# A minibinder for a HEPN domain protein from Pistricoccus aurantiacus

The surface covered by the binder was a patch of short helices and connecting loops, mixing hydrophobic side chains with polar groups and exposed backbone. It belonged to a RiboL-PSP-HEPN domain-containing protein from Pistricoccus aurantiacus, and the sequence shown may be one domain of it.

Target: MKSDSTTTKHYADFARSIQELRLRSEQDDPLIRRLLYANVVTSLEVYLQAVALHLIDQAPSLAISVANAKKFKNVRMSLEFALRSNLHHYLVTLIRHINFYNLSDVEPLFREAFDIRIEITDAVLDVIRCRHDIVHRNGEDKQGRLHEISPAAMEGALEAMDRLVSDVDRQLLERFGALFTPC

Starting 63-residue minibinder: MELTPEQREAQELVARVPNPDLTLRITEDGVEFSFEEGGPIFAIANSEEELREALAELREYLA

Structure prediction before any mutation:
Amino acid sequence: MKSDSTTTKHYADFARSIQELRLRSEQDDPLIRRLLYANVVTSLEVYLQAVALHLIDQAPSLAISVANAKKFKNVRMSLEFALRSNLHHYLVTLIRHINFYNLSDVEPLFREAFDIRIEITDAVLDVIRCRHDIVHRNGEDKQGRLHEISPAAMEGALEAMDRLVSDVDRQLLERFGALFTPC
Amino acid sequence: MELTPEQREAQELVARVPNPDLTLRITEDGVEFSFEEGGPIFAIANSEEELREALAELREYLA
Repeated sequence: MKSDSTTTKHYADFARSIQELRLRSEQDDPLIRRLLYANVVTSLEVYLQAVALHLIDQAPSLAISVANAKKFKNVRMSLEFALRSNLHHYLVTLIRHINFYNLSDVEPLFREAFDIRIEITDAVLDVIRCRHDIVHRNGEDKQGRLHEISPAAMEGALEAMDRLVSDVDRQLLERFGALFTPC
Repeated sequence: MELTPEQREAQELVARVPNPDLTLRITEDGVEFSFEEGGPIFAIANSEEELREALAELREYLA
């Protein structure tokens, strides 16, 4: 069997998660569908964080690019801490504190550090907004209306996130394919 | 620019740190400490007092 690297391992993990959410949403209770919907955003966060951590681990030049990105270039620490750490450990700490669903923070980081563009569509923003309301407003929007999560809305969310992640993954392989083990 | 004795000592001590990630750059405005040449500046000593504090930390680490 030929080694084929049409996707990264990170996409394979994401795709598996999305497929599980899709299958579970078919046995359908509206309450359960609302909870599964929130997990679509979690799957995005896990993918983006794993990619960022992988790239700084595999390529020192990318680690330096992350450190010099606008979000991080003015962060300071004590000399005492720096002497007991290193650039990689410092960056892992910074990355683990990013809210990866916050695409206004994440898109510039990926563009500046990795030259990877994240296309943020209205559909993606709607999913993230709805997830926020599920987690923090008991499923209601600011006007007190319950978000309707029909089967079509669930499938739309899955497709929107898969499209975003697939496009990021394609760019990763085009620019950094040597840094990823064939999946 | 001519280095003060404290600035020269800082250069010498940083060069002895086993972690190759640390460097410094001396400017008219102060001493900048960074991870690797060209990396992020994580600390700046803008005064003689701040530089003495940094030297104390380096000496303690290397002791």

All structures and binding effects described here were computed, and none was measured. A script chose the replacements, and each design was built on and compared with the current lead, initially the starting binder.

## Asn19Arg/Ile41Tyr/Leu58Asn

Were the binder to take on Asn19Arg/Ile41Tyr/Leu58Asn, the predicted result would be a loss of binding. In the current lead, loop residues Asn19 and Ile41 made hydrogen bonds to the target's Ser85 and Arg76, while Leu58, in the binder's second helix, rested against target Leu79 and Leu83. The new design could not be placed reliably, so its contacts were unknown. A polar asparagine plausibly suited those leucines poorly.

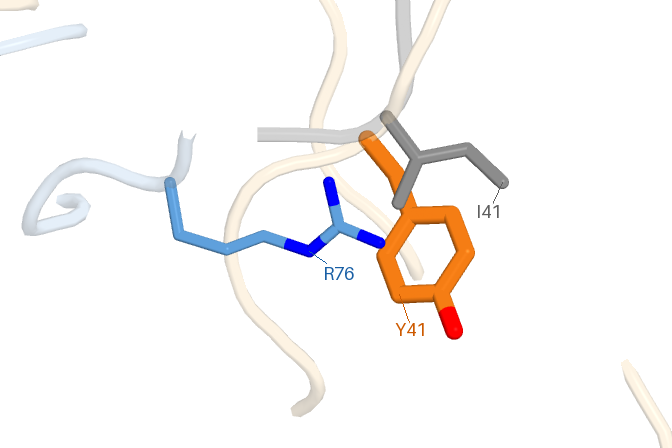
Ile41Tyr near target Arg76, overlaid on the earlier design's pose, with the old side chain gray, the new one orange and target residues blue. In every panel, a dashed line is a polar contact in that particular model; the text counts only contacts that most of the models share.

## Asn19Gln/Phe35Tyr/Ile41Glu

Versus the current lead, Asn19Gln/Phe35Tyr/Ile41Glu was predicted to bind worse. Phe35, on the binder's second strand, had nestled among target Met77, Ala82, Asn86, Leu87 and Tyr90. Tyrosine adds a hydroxyl that is costly to bury without a partner. No dependable pose emerged, however, and either loop replacement could also have been responsible.

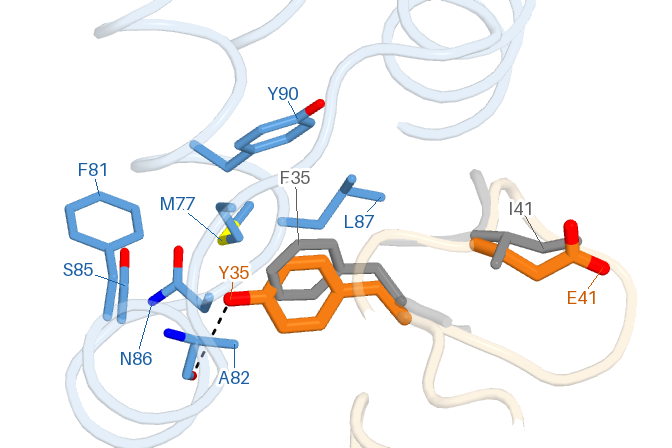
Phe35Tyr and Ile41Glu, with target Met77, Ala82, Leu87 and Tyr90.

## Phe35Met/Ile41Tyr/Tyr61Ile

Phe35Met/Ile41Tyr/Tyr61Ile weakened the computed affinity and left the binding geometry uncertain. Tyr61, in the second helix, had touched target Leu83 and hydrogen-bonded to its backbone, a bond that isoleucine's side chain cannot make. Methionine kept position 35 hydrophobic but may have lacked the ring's broad, rigid face.

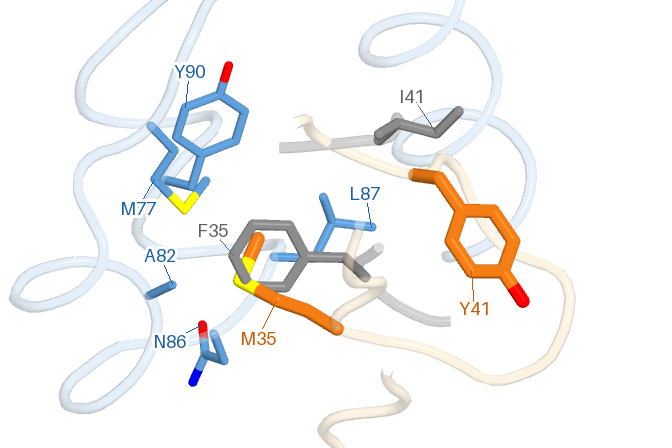
Phe35Met and Ile41Tyr, with target Met77, Ala82, Leu87 and Tyr90.

## Leu22Met/Phe35Met/Leu58Glu

For Leu22Met/Phe35Met/Leu58Glu, the predicted outcome was a loss of affinity. Leu22, on the binder's first strand, had only grazed target Leu83, so removing the Phe35 ring and putting a charge beside target Leu79 and Leu83 seemed likelier causes. There was no trustworthy model of the complex to check this against.

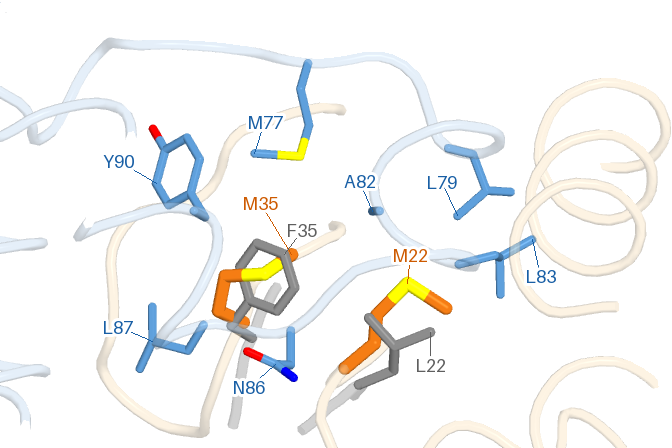
Phe35Met and Leu22Met overlaid on the earlier pose, with target Leu79, Leu83, Leu87 and Tyr90.

## Ile41Phe/Phe42Leu/Leu58Glu

With Ile41Phe/Phe42Leu/Leu58Glu, the binder would be expected to lose binding strength. Phe42, on the third strand, had made a backbone-to-backbone hydrogen bond with target Met77 and leaned on Met77, Leu79 and Ala82. The new contacts could not be established, although a polar residue at position 58 had again accompanied a decline.

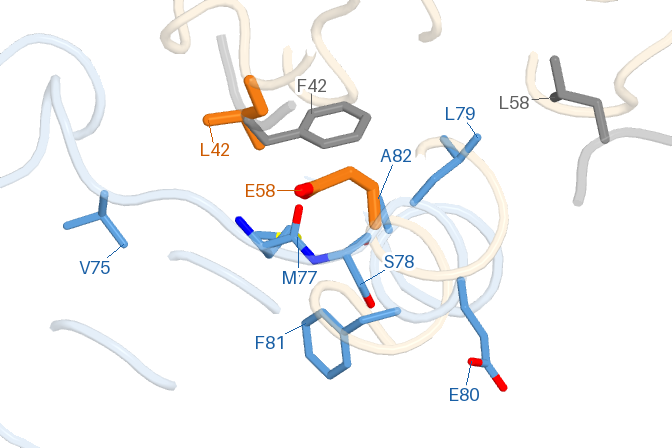
Phe42Leu and Leu58Glu overlaid on the earlier pose, with target Met77, Leu79, Glu80 and Ala82.

## Phe42Leu/Glu57Gln/Tyr61Phe

Versus the current lead, Phe42Leu/Glu57Gln/Tyr61Phe was predicted to bind about equally well. Leu42 kept the backbone bond to target Met77, but its side chain met Tyr90 in place of its former partners. In the second helix, Gln57 removed a negative charge near target Glu80 and touched Leu79, while Phe61 gave up its hydrogen bond and lay against Leu83 and Arg84.

Elsewhere, binder Phe35 exchanged target Met77 for Ser85, and Leu58 lost touch with target Leu79. Gains and losses apparently cancelled, and the starting binder remained the current lead.

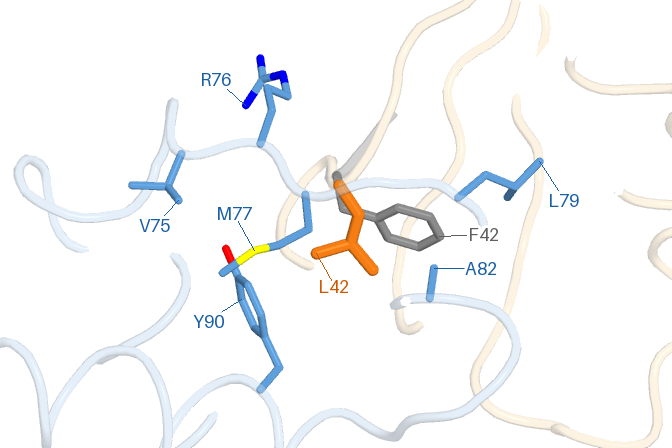
Phe42Leu, with target Met77, Leu79, Ala82 and Tyr90.

## Pro40Glu/Ala54Leu/Tyr61Trp

Pro40Glu/Ala54Leu/Tyr61Trp lowered the predicted affinity, and no clear pose was found. Pro40, in a binder loop, had sat against target Ala67 and Leu87, so glutamate brought both charge and flexibility to a nonpolar spot. The two enlarged helix residues might also have crowded the interface, where Ala54 had just brushed target Leu79.

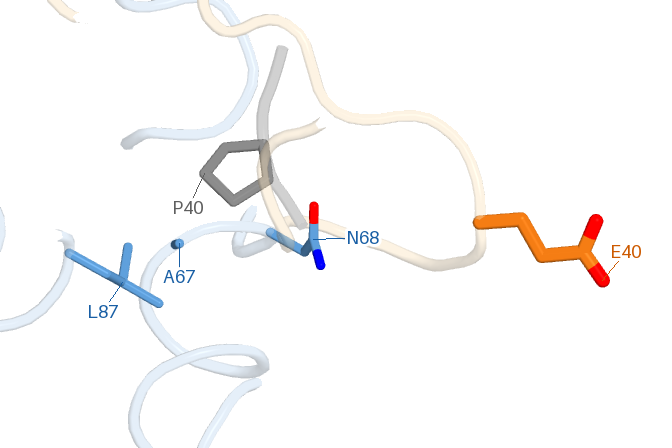
Pro40Glu overlaid on the earlier pose, with target Ala67, Asn68 and Leu87.

## Asp21Met/Pro40Trp/Glu57Tyr

The computed outcome for Asp21Met/Pro40Trp/Glu57Tyr was a loss of affinity, with the binder's placement unresolved. Loop residue Asp21 had made only marginal contact with target Asn86 and Leu87. Tyr57 removed the like charge near target Glu80, but any benefit may have been outweighed by exchanging the compact Pro40 for tryptophan.

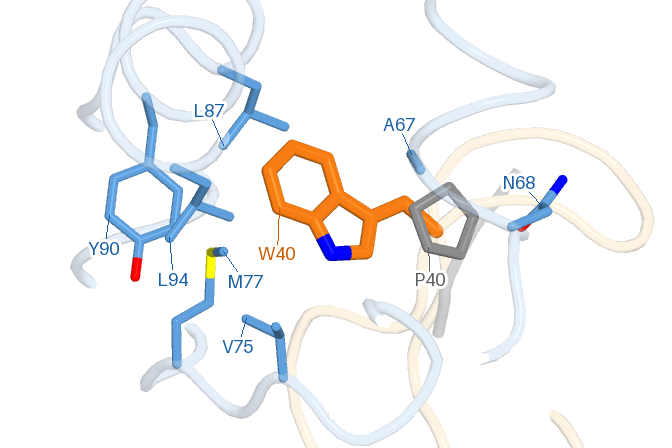
Pro40Trp, with target Ala67, Met77, Leu87 and Tyr90.

## Asp21Glu/Leu22Phe/Glu57Gln

Were the binder to take on Asp21Glu/Leu22Phe/Glu57Gln, the predicted result would be an improvement in binding. Glu21, one carbon longer than aspartate, formed a hydrogen bond with the backbone of target Leu87. Phe22 reached target Leu79, Ala82 and Leu83, where leucine had made little contact. Gln57 touched Leu79 and traded a likely repulsion from Glu80 for a hydrogen bond to its backbone, and binder Phe35 picked up target Ser85.

No single replacement could be credited. All three were carried forward as the current lead.

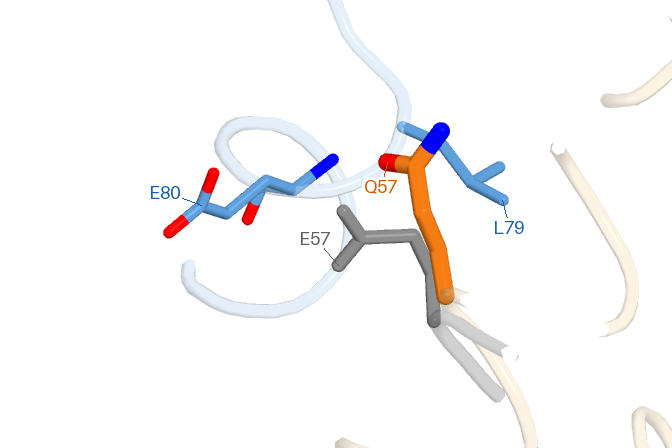
Glu57Gln, with target Leu79 and Glu80.

## Asn19Ser/Phe35Met/Pro40Ser

Versus the current lead, Asn19Ser/Phe35Met/Pro40Ser was predicted to bind far worse. Binder Phe35 and Pro40 had both pressed against target Leu87 and Tyr90, so replacing them together probably undermined one shared hydrophobic cluster. The shorter Ser19 may also have missed the backbone of target Ser85, though the pose was too uncertain to tell.

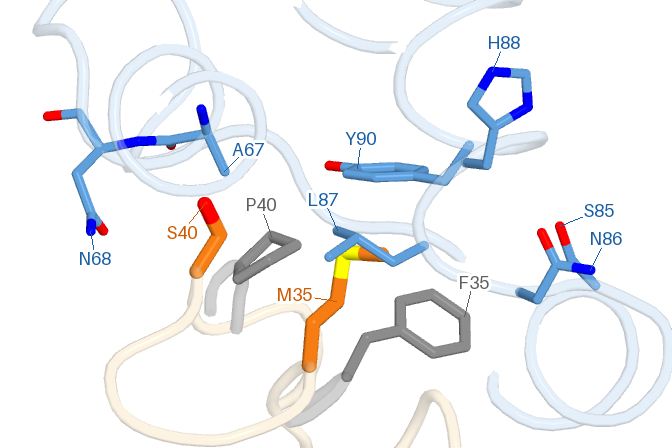
Phe35Met and Pro40Ser overlaid on the earlier pose, with target Ala67, Ser85, Leu87 and Tyr90.

## Glu21Val/Phe35Thr/Tyr61Phe

Glu21Val/Phe35Thr/Tyr61Phe sharply weakened the modelled affinity and gave no reliable complex. Valine's side chain could not supply the hydrogen bond to target Leu87, and threonine was probably too small to fill Phe35's place. Tyr61Phe was a less likely cause, since Tyr61 now merely rested on target Leu83 and the same replacement had appeared in a neutral design.

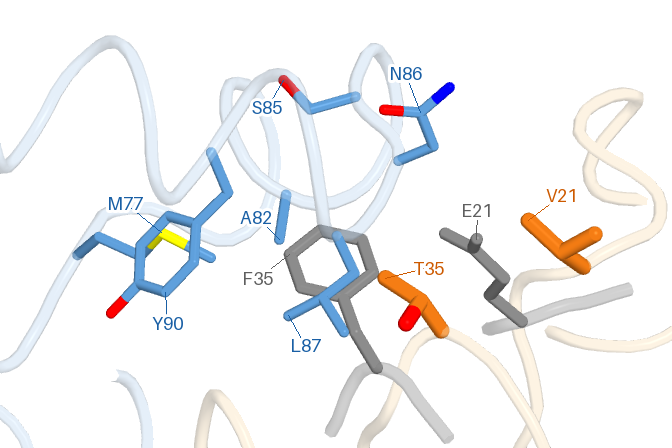
Phe35Thr and Glu21Val, with target Ala82, Asn86, Leu87 and Tyr90.

## Phe35Lys/Glu36Ile/Ala43Leu

For Phe35Lys/Glu36Ile/Ala43Leu, the predicted outcome was reduced affinity. In the current lead, loop residue Glu36 had no consistent partner, and Ala43, on the third strand, only skimmed target Arg76 and Met77. That made a charged lysine in Phe35's largely hydrophobic site the main suspect, although the binder's new position remained in doubt.

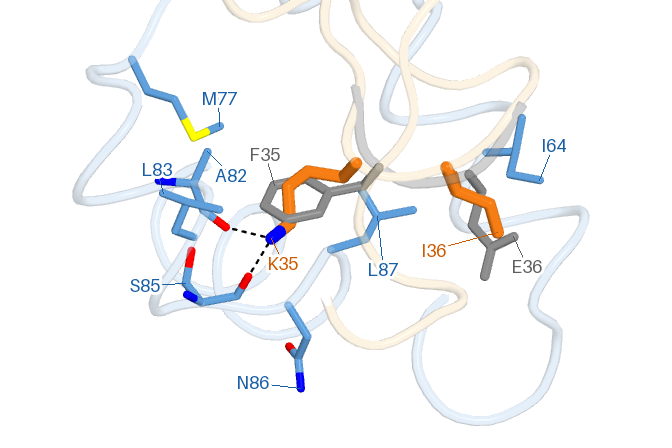
Phe35Lys and Glu36Ile, with target Ile64, Met77, Ala82 and Leu87.

## Phe22Val/Pro40Leu/Phe42Ile

Were the binder to adopt Phe22Val/Pro40Leu/Phe42Ile, a large loss of binding would be expected. No convincing pose was obtained, even though every new side chain was hydrophobic. Shape may have mattered: valine and isoleucine branch close to the backbone and might have fitted poorly near target Leu79 and Ala82, while leucine lacked proline's hold on the loop.

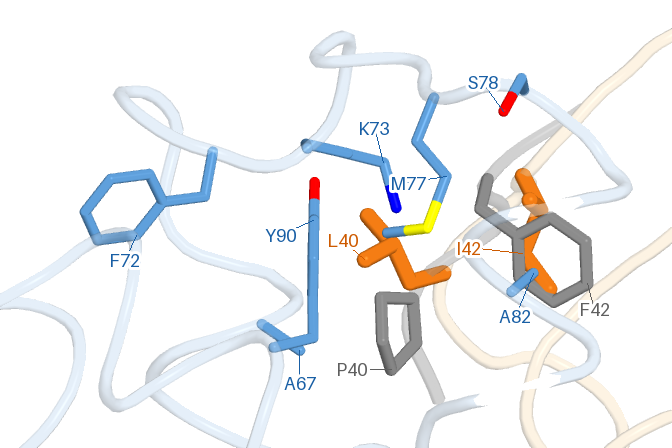
Phe42Ile and Pro40Leu, with target Ala67, Met77, Ala82 and Tyr90.

## Glu36Leu/Phe42Leu/Tyr61Phe

Versus the current lead, Glu36Leu/Phe42Leu/Tyr61Phe was predicted to bind better. Leu36 gave target Ile64 a nonpolar partner where glutamate had made no lasting contact. Leu42 preserved the backbone bond to target Met77 and stayed against Met77 and Ala82, while exchanging Leu79 for Tyr90. Phe61 extended from target Leu83 to Arg84, and binder Ile41 settled against target Arg76.

Phe42Leu and Tyr61Phe had earlier been part of a neutral design, so Leu36 or the changed surroundings may have made the difference. This design became the current lead.

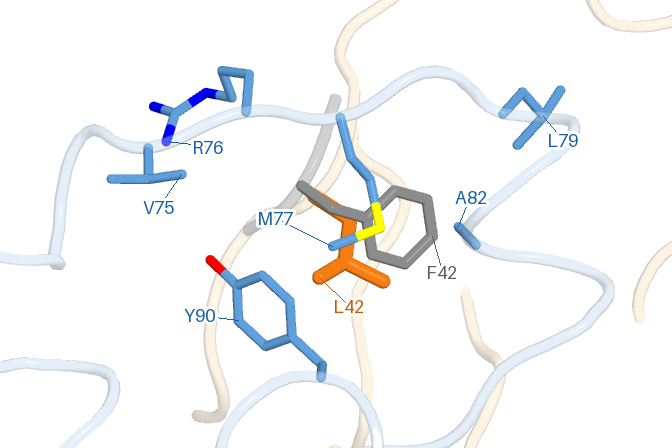
Phe42Leu, with target Arg76, Met77, Leu79, Ala82 and Tyr90.

## Phe35Gln/Pro40Phe/Leu42Glu

Phe35Gln/Pro40Phe/Leu42Glu greatly weakened the predicted affinity, leaving no well-defined pose. All three original binder residues had converged on target Tyr90. An amide, a bulky ring and a negative charge in their places probably spoiled both the shape and the hydrophobic character of that cluster.

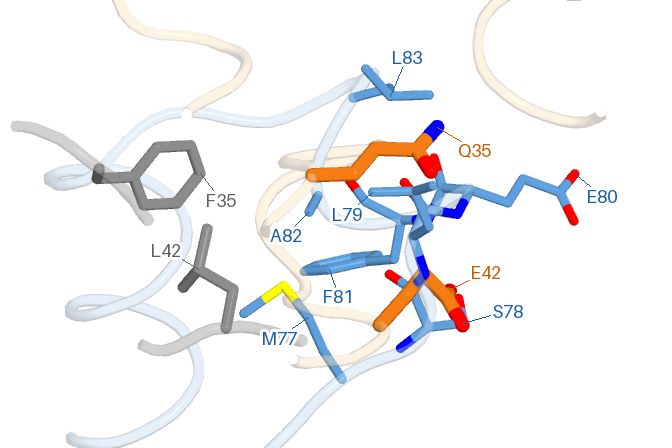
Leu42Glu and Phe35Gln overlaid on the earlier pose, with target Met77, Phe81, Ala82 and Leu83.

## Phe22Leu

For Phe22Leu, the predicted outcome was a large gain of affinity. This lone replacement restored the starting residue, which only brushed target Ala82 and Leu83, whereas phenylalanine had pressed on both and on Leu79. Meanwhile, binder Leu42 gained target Phe81, and Ala43 gained Ser78 and Leu79.

The smaller side chain perhaps let the third strand seat more closely. Position 22 lost contact while the design improved, so Phe22's earlier contacts had been a poor guide to its value. The replacement was kept.

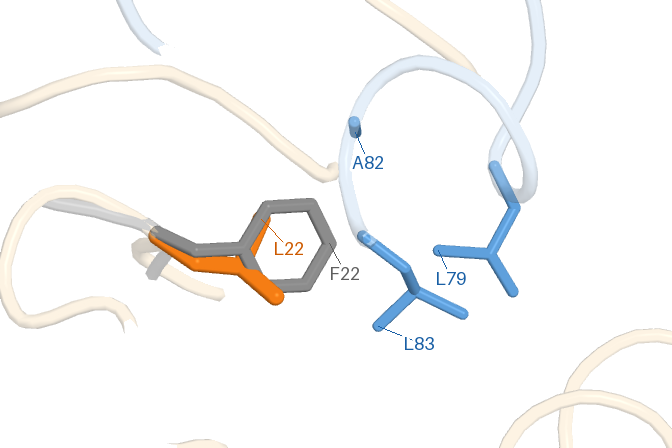
Phe22Leu, with target Leu79, Ala82 and Leu83.

## The final design and what the target wants

The last design was the best overall, with a confidently modelled interface and far better predicted binding than the start. It carried Asp21Glu/Glu36Leu/Phe42Leu/Glu57Gln/Tyr61Phe.

Final binder: MELTPEQREAQELVARVPNPELTLRITEDGVEFSFLEGGPILAIANSEEELREALAQLREFLA

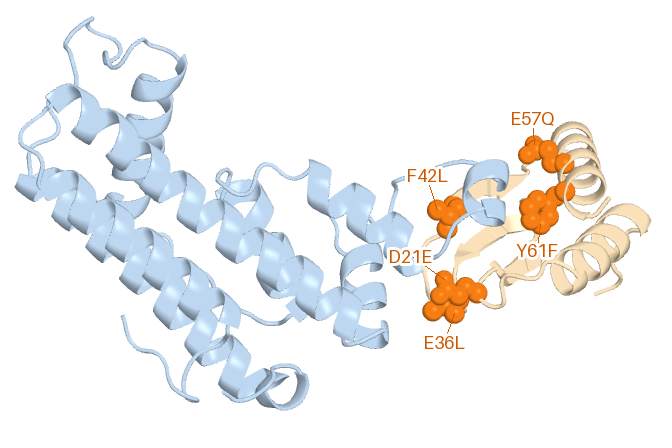
The whole final complex, with the target pale blue, the binder pale orange and side chains that differ from the start as orange spheres.

The predictions favored a hydrophobic cluster of binder Phe35, Pro40 and Leu42 around target Tyr90 and its neighbors Ala82 and Leu87. Every design replacing Phe35 or Pro40 fared worse, though always with other replacements present. Beside this cluster, the backbone of binder residues 41 and 42 bonded to target Arg76 and Met77. Target Leu79 and Leu83 were covered largely by nonpolar side chains, including binder Val17, Phe33, Ala43, Leu58 and Phe61.

At the edges, the models favored Asn19 and Glu21 bonding to the backbone of target Ser85 and Leu87, Leu36 against target Ile64, and an uncharged Gln57 near target Glu80. Only Glu21 and Leu36 separated the final design from the neutral Phe42Leu/Glu57Gln/Tyr61Phe, which suggested that one or both mattered in that setting.

The predictions argued against polar or charged side chains at binder positions 35, 40, 42 and 58, and against added bulk at position 40. The only replacement tested alone showed that, in the final setting, position 22 was predicted to do much better with leucine than with phenylalanine.